# Substitutions in a minibinder against the mannitol-specific phosphotransferase IIA component

The starting design was an 87-residue minibinder that rested two helices against its target, the bacterial mannitol-specific phosphotransferase enzyme IIA component.

Target sequence: MSEILSRETIRLGLTATDKTDAITQCGSLLVAVGAVTQPYADAMFEREHQVPTYLGEGVAIPHGTNESREHIQRTCLGFLQFPGGVDWDGERVFVCIPIASRGEEHVEILGELAEVLMDPDAAAQLRTTTDPDDVLRLLGAFGKEN

Starting design: MSEKEEEVLKLIKAIEKIAERLFEKFEENGMSERKLYIIIRVMANAIIEVIEEEIEVEDGSELVEELKELAEEIERFLRRFKRKDRR

In silico complex, binder last:
Amino acid sequence: MSEILSRETIRLGLTATDKTDAITQCGSLLVAVGAVTQPYADAMFEREHQVPTYLGEGVAIPHGTNESREHIQRTCLGFLQFPGGVDWDGERVFVCIPIASRGEEHVEILGELAEVLMDPDAAAQLRTTTDPDDVLRLLGAFGKEN
Amino acid sequence: MSEKEEEVLKLIKAIEKIAERLFEKFEENGMSERKLYIIIRVMANAIIEVIEEEIEVEDGSELVEELKELAEEIERFLRRFKRKDRR
């Protein structure tokens, strides 16, 4: 069983100058680990303009348009933490979880993320932890029990 | 039903499933604007998947009926939330 979130795709303690930079870093990570090709990363900007991917609790979930999903090589989540925060259309984002997925799997990922974020202690830990193992534990649904 | 219509139906059913689960969790541990906001944001991002498929929807189709059921579930939840908020 392949994990869709792993230490390979977790980056803590990052900085980004703005929303565009944060989304660029998200796409670059997914490309670097071989989960997507560049057209998917490029489409993340278009998708953000459709409906902002901010979910609350300082978390955004950048991902590509539906038509760009042909450029996904494997289902994958990244975890990029920006402790200084990033302006996101007036909200403050501290965590980006870029998503490479499609179809009903994509919808299921959204539901699981929502359940985690409804726990305020879990959300706070994701924003502040310095230990990648905390991220894996708090988001354990994506790596252990599909 | 075409392959595309089958995929859209699967998306709608997945959205209905997570909506039901999230609203149950919303009620279990105390209702709050914070939790409701998260649910609304997640549902908006999930529904865009259906819209991006650019499917033609006809009255009486299985797709239209599933969309109506989803809308009714959301409406019933909102009515229950409002009633609990009133004295």
């Amino acid at each position: 069983m392949s994990e869709i979130l792993s230490r390979e795709t977790i980056r803590l303690g990052l900085t980004a100058t703005d929303k565009t930079d944060a989304i660029t870093q998200c796409g670059s990570l997914l490309v670097a680990v071989g989960a997507v090709t560049q057209p998917y990363a490029d489409a993340m900007f278009e998708r953000e303009h459709q409906v902002p991917t901010y979910l609350g609790e300082g978390v955004a979930i950048p991902h590509g348009t539906n038509e760009s999903r042909e450029h996904i090589q494997r289902t994958c989540l990244g975890f990029l933490q920006f402790p200084g925060g990033v302006d996101w259309d007036g909200e403050r984002v501290f965590v980006c979880i870029p998503i490479a997925s499609r179809g009903e799997e994509h919808v299921e990922i959204l539901g699981e993320l929502a359940e985690v974020l409804m726990d305020p202690d879990a959300a706070a830990q994701l924003r502040t932890t310095t230990d990648p193992d905390d991220v894996l534990r708090l988001l354990g649904a994506f790596g252990k029990e599909n | 039903m075409s392959e595309k219509e089958e995929e859209v139906l699967k998306l709608i059913k997945a959205i209905e499933k997570i909506a039901e689960r999230l609203f149950e969790k919303f009620e279990e541990n105390g209702m709050s604007e914070r939790k409701l906001y998260i649910i609304i944001r997640v549902m908006a991002n999930a529904i865009i998947e259906v819209i991006e498929e650019e499917i033609e929807v006809e009255d009486g189709s299985e797709l239209v009926e599933e969309l109506k059921e989803l809308a009714e579930e959301i409406e019933r939840f909102l009515r229950r939330f409002k009633r609990k908020d009133r004295r």

Binder helix 1 lay along the target's helical surface from E104 to M118. Binder helix 2 covered part of that surface, crossed the target loop from V51 to E57, and ended beside the target's polar R47, Q50, N66 and R69. All structures, and all judgments of whether binding rose, fell or held, came from computation rather than measurement.

Each round made two substitutions in the best design so far, called the reference. Substituted positions always refer to the binder.

## Round 1: L to I at position 11, I to R at position 38

Binder L11 had touched target G103, and I38 had packed against target A114 and L117. Once both substitutions were made, the predicted interaction was severely undermined. The variant could not be placed reliably on the target. A long, charged arginine probably suited the nonpolar patch poorly, although its effect was not isolated.

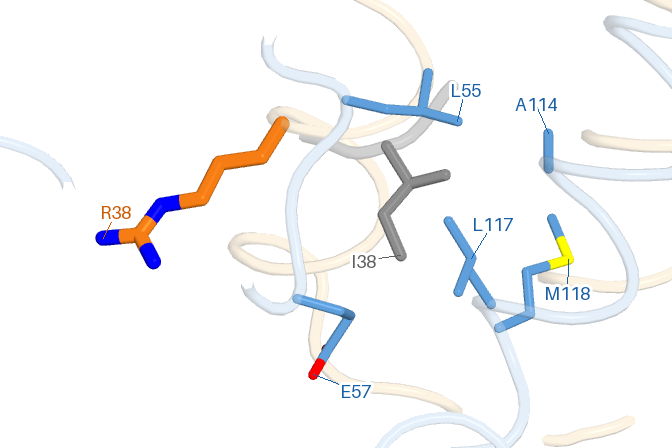
I to R at position 38 near target A114, L117 and M118, with the old side chain gray, the new one orange and target residues blue. Dashes in these pictures mark polar contacts in a single prediction; only those that persist from model to model count as bonds in the text.

## Round 2: L to K at position 22, E to D at position 53

Binder L22 had rested on target A114 and M118, while E53 had hydrogen-bonded to target N66. In terms of predicted binding, the pair made the binder far inferior to the reference. No dependable binding arrangement emerged. Lysine may have been disfavored at position 22, or aspartate too short to reach the target.

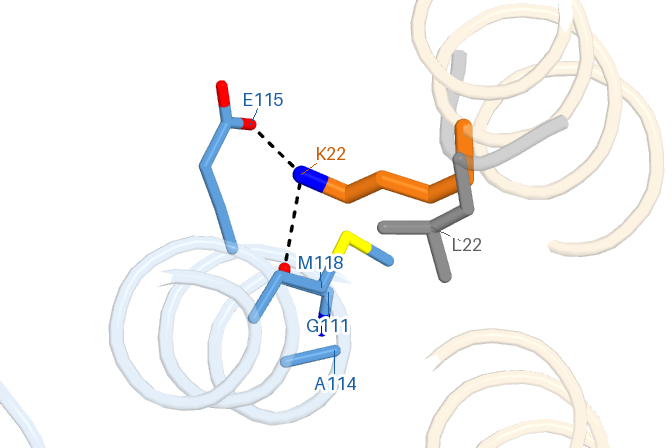
L to K at position 22, with target G111, A114, E115 and M118.

## Round 3: V to H at position 42, I to T at position 48

Binder V42 had sat among target L55, L110 and A114, and I48 against target V51. Given these substitutions, the variant was expected to fall far short of the reference. Its position on the target was uncertain. Both changes put polar groups against hydrocarbon surfaces, where the cost of shedding water probably went unrepaid.

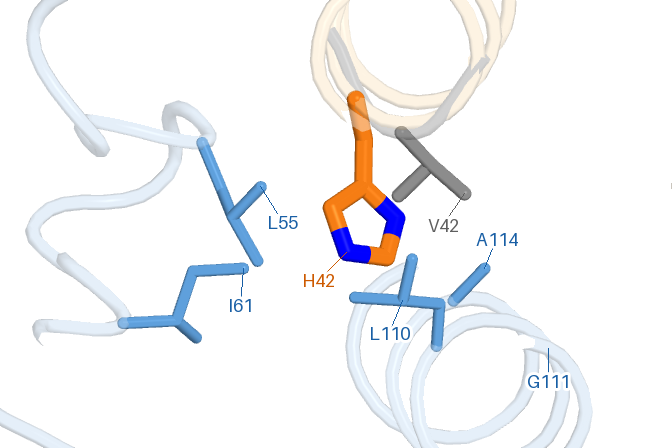
V to H at position 42, with target L55, L110 and A114.

## Round 4: L to W at position 22, E to Y at position 52

Binder L22 had contacted target A114 and M118. Binder E52 had hydrogen-bonded to target Q50 and the backbone of N66. In our computational screen, the pair was predicted to weaken binding greatly. Tryptophan kept the leucine's contacts and added target G111, but tyrosine merely leaned on Q50. The lost hydrogen bonds or the bulk of either ring could have been responsible.

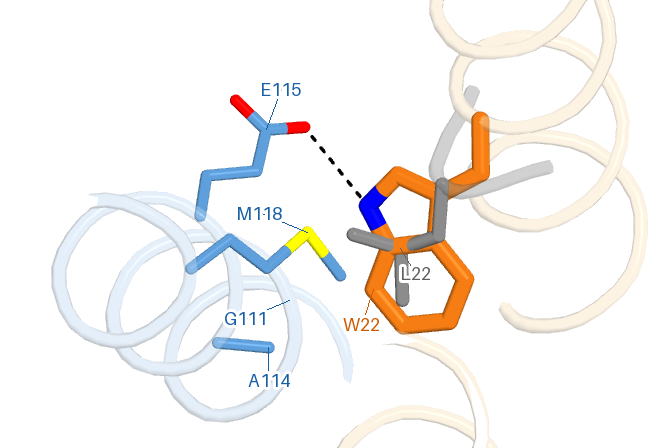
L to W at position 22, with target G111, A114 and M118.

## Round 5: L to I at position 11, K to F at position 25

Binder L11 had lain against target G103, and K25 against target M118. The resulting variant was modelled as a looser binder than the reference. Both new residues kept those partners, and binder A46 and I48 gained packing on target V107 and R47, respectively. The contacts did not explain the decline.

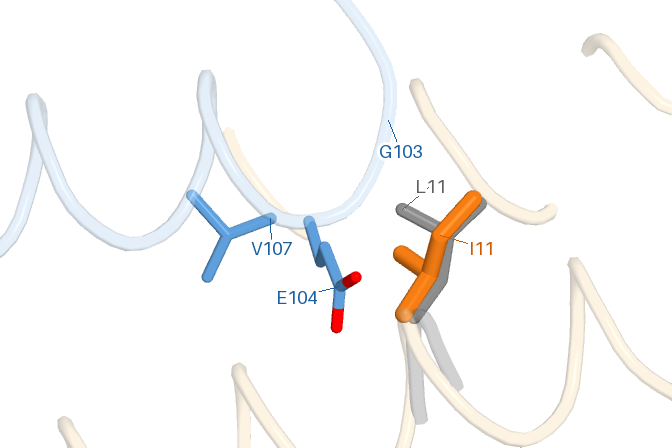
L to I at position 11, with target G103, E104 and V107.

## Round 6: R to K at position 41, E to L at position 52

Binder R41 had hydrogen-bonded to the backbone of target P52 and Y54, and E52 to target Q50 and N66. With these substitutions, the binder was predicted to hold the target much less firmly. Lysine kept the bond to Y54 alone, leucine only packed on Q50, and binder N45 also lost its bond to target P52. The thinner hydrogen-bond network was a plausible cause, despite a new bond from binder E49 to target H63.

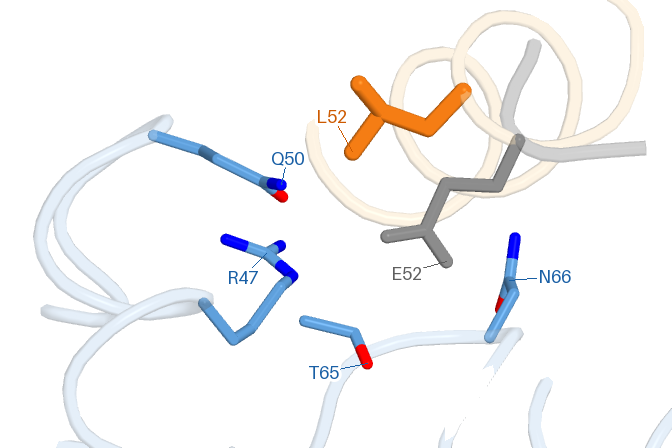
E to L at position 52, with target R47, Q50 and N66.

## Round 7: K to R at position 35, E to P at position 53

Binder K35 had packed on target M118, and E53 had bonded to target N66. Once both were replaced, the computed interaction stayed about the same, and the reference was retained. Arginine added a hydrogen bond to the M118 backbone, and proline touched target E67. These gains may have offset the loss of bonds to N66 and of binder L22's contact with M118.

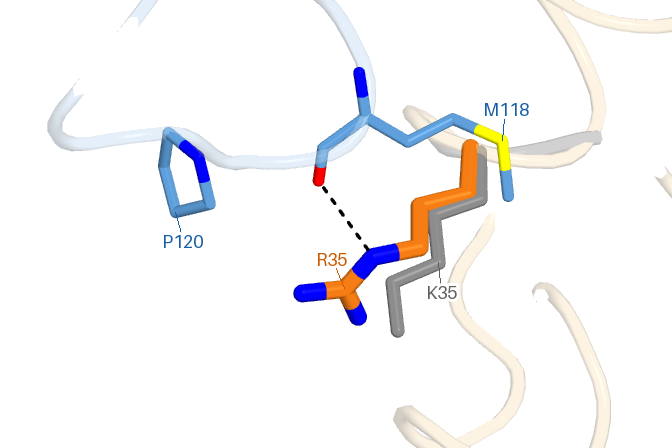
K to R at position 35, with target M118 and P120.

## Round 8: R to K at position 34, R to F at position 41

Binder R34 had formed a salt bridge with target E57 and bonded to the backbone of L117 and M118. Binder R41 had bonded to the backbone of target P52 and Y54. For predicted binding, the pair left the variant far inferior to the reference. It had no credible placement. Phenylalanine cannot donate hydrogen bonds, so it probably left the target's loop backbone unsatisfied.

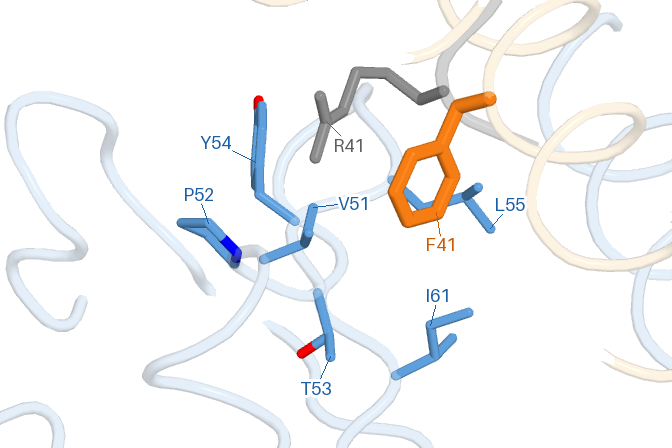
R to F at position 41, with target P52, T53, Y54 and L55.

## Round 9: A to V at position 14, I to L at position 39

Binder A14 had fitted against target E104 and V107, and I39 against target M118. Given these changes, the variant was expected to bind far more weakly than the reference. Valine additionally reached target E108, leucine only grazed M118, and binder N45 lost its bond to target P52. A branched residue in the close-fitting position 14 may have shifted the helices.

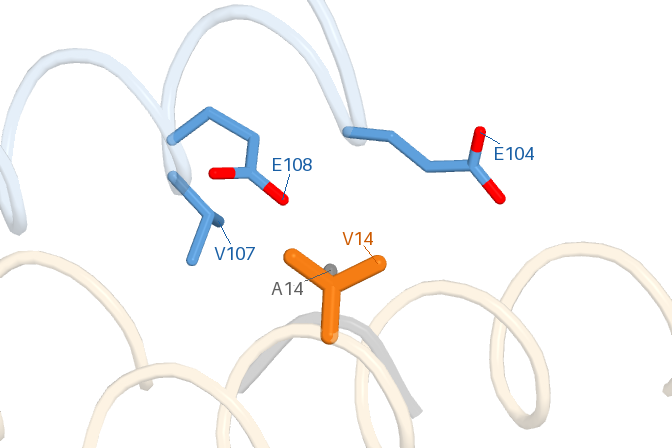
A to V at position 14, with target E104, V107 and E108.

## Round 10: K to N at position 25, N to I at position 45

Binder K25 had touched target M118, while N45 had hydrogen-bonded to target R47 and the P52 backbone. Our screen predicted that the pair would weaken binding. Asparagine 25 gained a bond to target E115, whereas isoleucine 45 traded its predecessor's bonds for packing on target T53. Binder L22 also lost contact with M118. With gains and losses mixed, no single cause stood out.

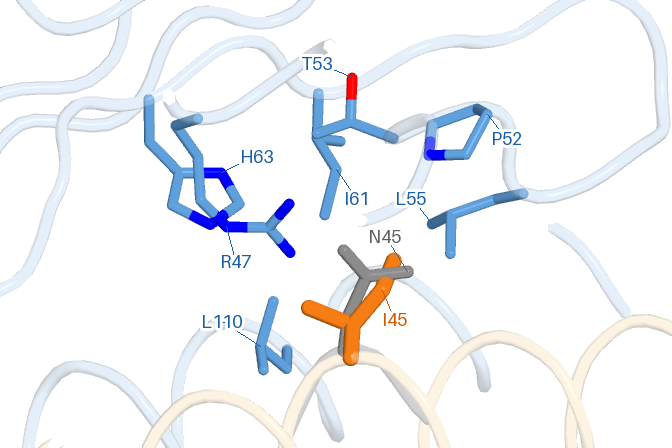
N to I at position 45, with target R47, P52 and T53.

## Round 11: L to H at position 11, A to R at position 44

Binder L11 had packed on target G103, and A44 had only brushed target V51. This combination gave a looser predicted binder than the reference. Histidine added a hydrogen bond to the G103 backbone, and arginine packed on V51. The added contacts left the result unexplained, though placing a charge beside valine may have been costly.

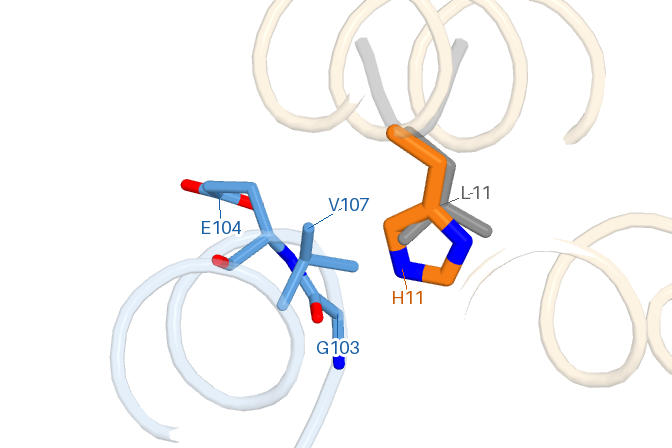
L to H at position 11, with target G103, E104 and V107.

## Round 12: A to Y at position 14, I to Y at position 38

Binder A14 had faced target E104 and V107, and I38 had faced target A114 and L117. With two tyrosines, the binder was predicted to hold the target far less firmly. No reliable complex was obtained. Both sites had held compact aliphatic side chains, and either ring may have been too large to let the helices settle.

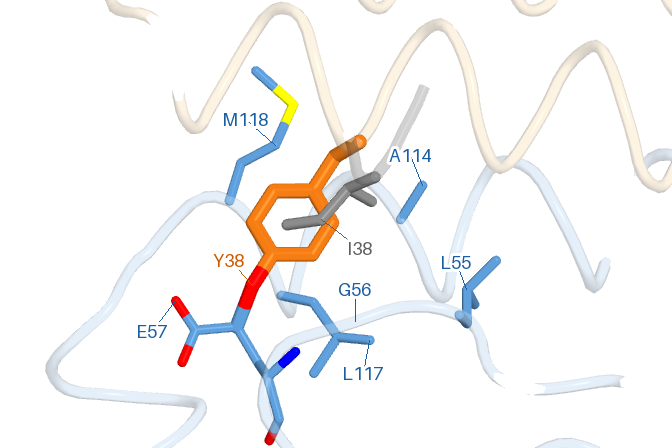
I to Y at position 38, with target L55, A114, L117 and M118.

## Round 13: E to D at position 49, E to V at position 54

Binder E49 had formed a salt bridge with target R69 and a hydrogen bond with target H106. Binder E54 had made no lasting target contact. Once both substitutions were made, the predicted interaction was strengthened, and this variant became the reference.

Aspartate formed a salt bridge with target R47, hydrogen-bonded to target H63 and H106, and bonded through its backbone to target N66. Binder E53 lost its bond to N66. The shorter acid probably fitted better among the arginine and histidines. Valine made no steady contact, although an indirect contribution could not be excluded.

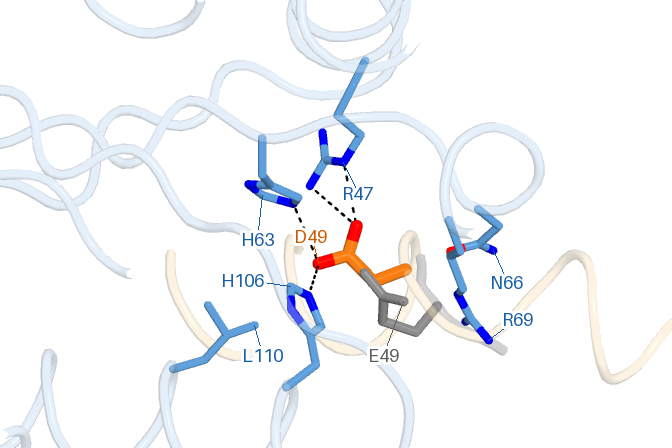
E to D at position 49, with target R47, H63, N66, R69 and H106.

## Round 14: L to T at position 11, R to N at position 41

Binder L11 had touched target G103 and E104. Binder R41 had bonded to the backbone of target P52 and Y54 while packing on L55. In terms of predicted binding, the pair made the binder superior to the reference, and both substitutions were carried forward.

Threonine touched only G103. Asparagine stayed against L55 and hydrogen-bonded to its backbone. A short, neutral amide may have satisfied the loop at less cost than a long, flexible cation, but the two substitutions were not tested separately.

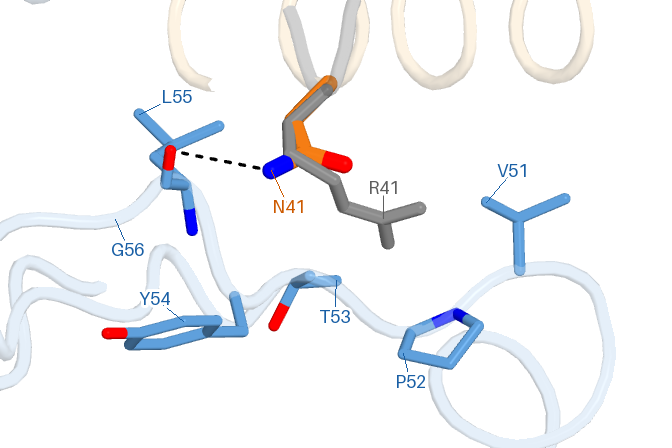
R to N at position 41, with target P52, Y54 and L55.

## Round 15: K to R at position 10, A to V at position 14

Binder K10 had rested on target E104, and A14 on target E104 and V107. Given these substitutions, the variant was expected to fall short of the reference. Arginine gained a salt bridge with E104 and valine kept the alanine's partners, but binder R21 lost its salt bridge with target E108. Together with rounds 9 and 12, this suggested little spare room at position 14.

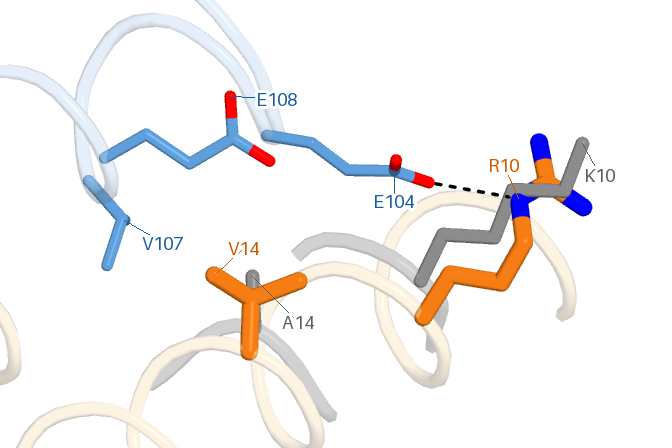
K to R at position 10 and A to V at position 14, with target E104, V107 and E108.

## Round 16: R to A at position 34, V to I at position 42

Binder R34 had engaged target E57, L117, M118 and P120, and V42 had packed on target L55, L110 and A114. In our screen, the pair was predicted to leave binding about unchanged, so the reference stood. Alanine scarcely reached E57, while isoleucine kept all of the valine's partners. Either the arginine's bonds mattered less than they appeared to, or fuller packing at position 42 compensated.

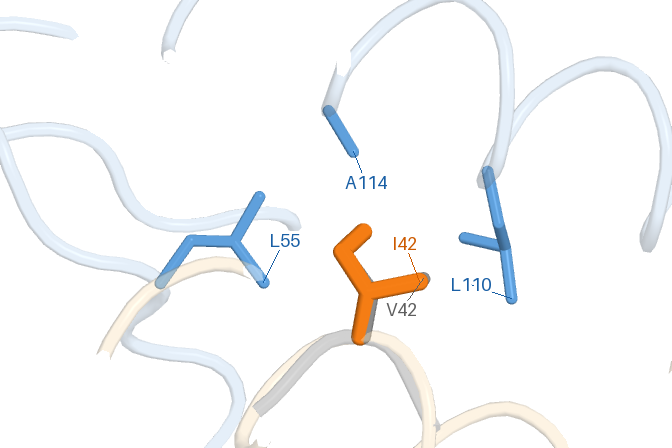
V to I at position 42, with target L55, L110 and A114.

## Round 17: K to R at position 25, N to L at position 45

In the reference, binder K25 had packed on target E115 and M118 and formed a salt bridge with E115. Binder N45 had bonded to target R47 and P52. The variant was modelled as about as tight a binder as the reference and was not adopted. Arginine kept the salt bridge, and leucine packed on target T53 and I61. Nonpolar packing apparently could replace the asparagine's bonds, given a suitable shape.

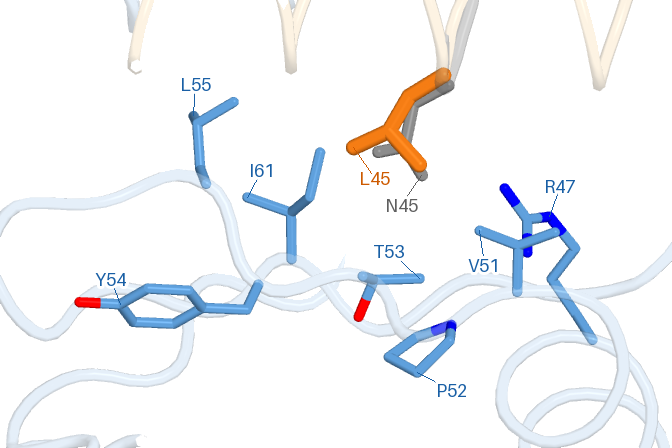
N to L at position 45, with target R47, P52, T53 and I61.

## Round 18: N to Y at position 45, A to V at position 46

Binder N45 had bonded to target R47 and P52, and A46 had made only slight contact with target L110. With both enlarged, the binder was predicted to hold the target much less firmly. Tyrosine bonded to the backbone of target P52 and Y54 and packed widely along that loop, while valine met L110. However, binder R21 lost its salt bridge to target E108, and binder E53 left target N66. The added bulk may have wedged the partners apart elsewhere.

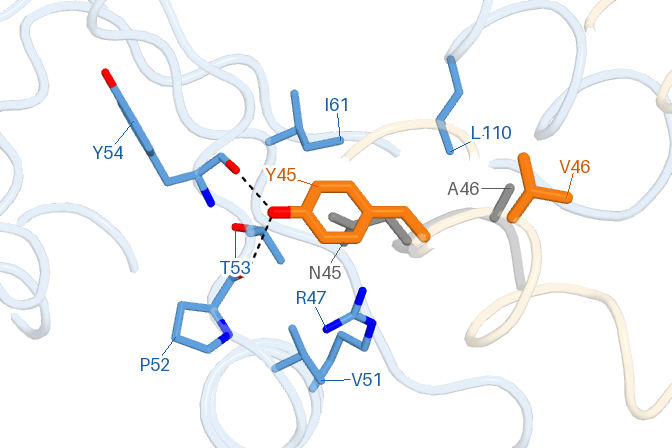
N to Y at position 45 and A to V at position 46, with target P52, Y54, I61 and L110.

## Round 19: I to V at position 15, L to E at position 22

Binder I15 had packed on target V107, and L22 on target A114, E115 and M118. Once both were replaced, predicted binding was roughly preserved, and the reference was kept. Valine still touched V107, but glutamate lay near the like-charged E115, and binder R21 lost its bridge to target E108. New hydrogen bonds from binder T11 to target E104, and from binder E52 and E56 to target N66, may have compensated.

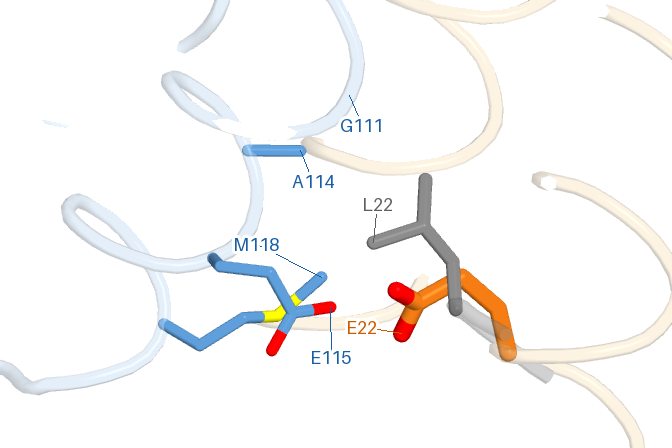
L to E at position 22, with target A114, E115 and M118.

## The final design

The best design came from round 14. It differed from the start by L to T at position 11, R to N at position 41, E to D at position 49 and E to V at position 54. Its interface was modelled with confidence, and it was predicted to bind better than the starting design.

Final design: MSEKEEEVLKTIKAIEKIAERLFEKFEENGMSERKLYIIINVMANAIIDVIEEVIEVEDGSELVEELKELAEEIERFLRRFKRKDRR

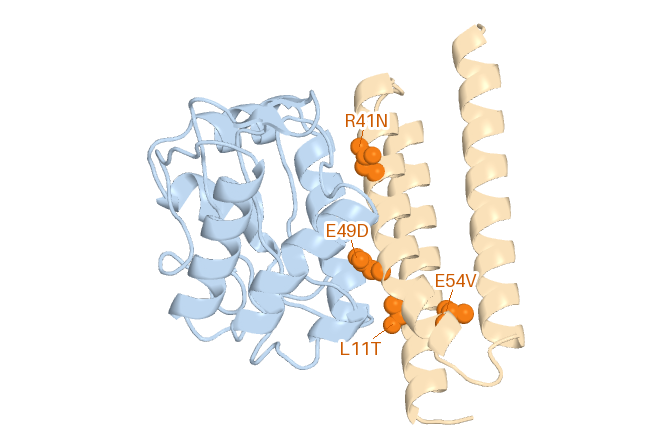
The whole final complex, with the target pale blue, the binder pale orange and the substituted side chains as orange spheres.

## What the target wants from a binder

The predictions favored a compact aliphatic center against target L55, V107, L110, A114, L117 and M118. In the binder, this meant alanine at position 14, isoleucine at 18, 38 and 39, and valine or isoleucine at 15 and 42.

Around this center, they favored short polar side chains: aspartate at 49 for target R47, H63 and H106, and asparagine at 41 for the backbone of target L55, introduced together with threonine at 11. Glutamate at 52 was best kept for target Q50 and N66, and basic residues at 21 and 25 complemented target E108 and E115. Position 45 accepted asparagine or leucine, and positions 22, 34, 35 and 53 each tolerated at least one alternative.

The predictions disfavored enlarging position 14, placing arginine or tyrosine at 38 or histidine at 42, adding aromatic rings at 22, 41 or 45, and removing the acid at 52. Because substitutions came in pairs, these assignments remained inferences. Added contacts often accompanied weaker predicted binding, so fit appeared to matter more than the extent of contact.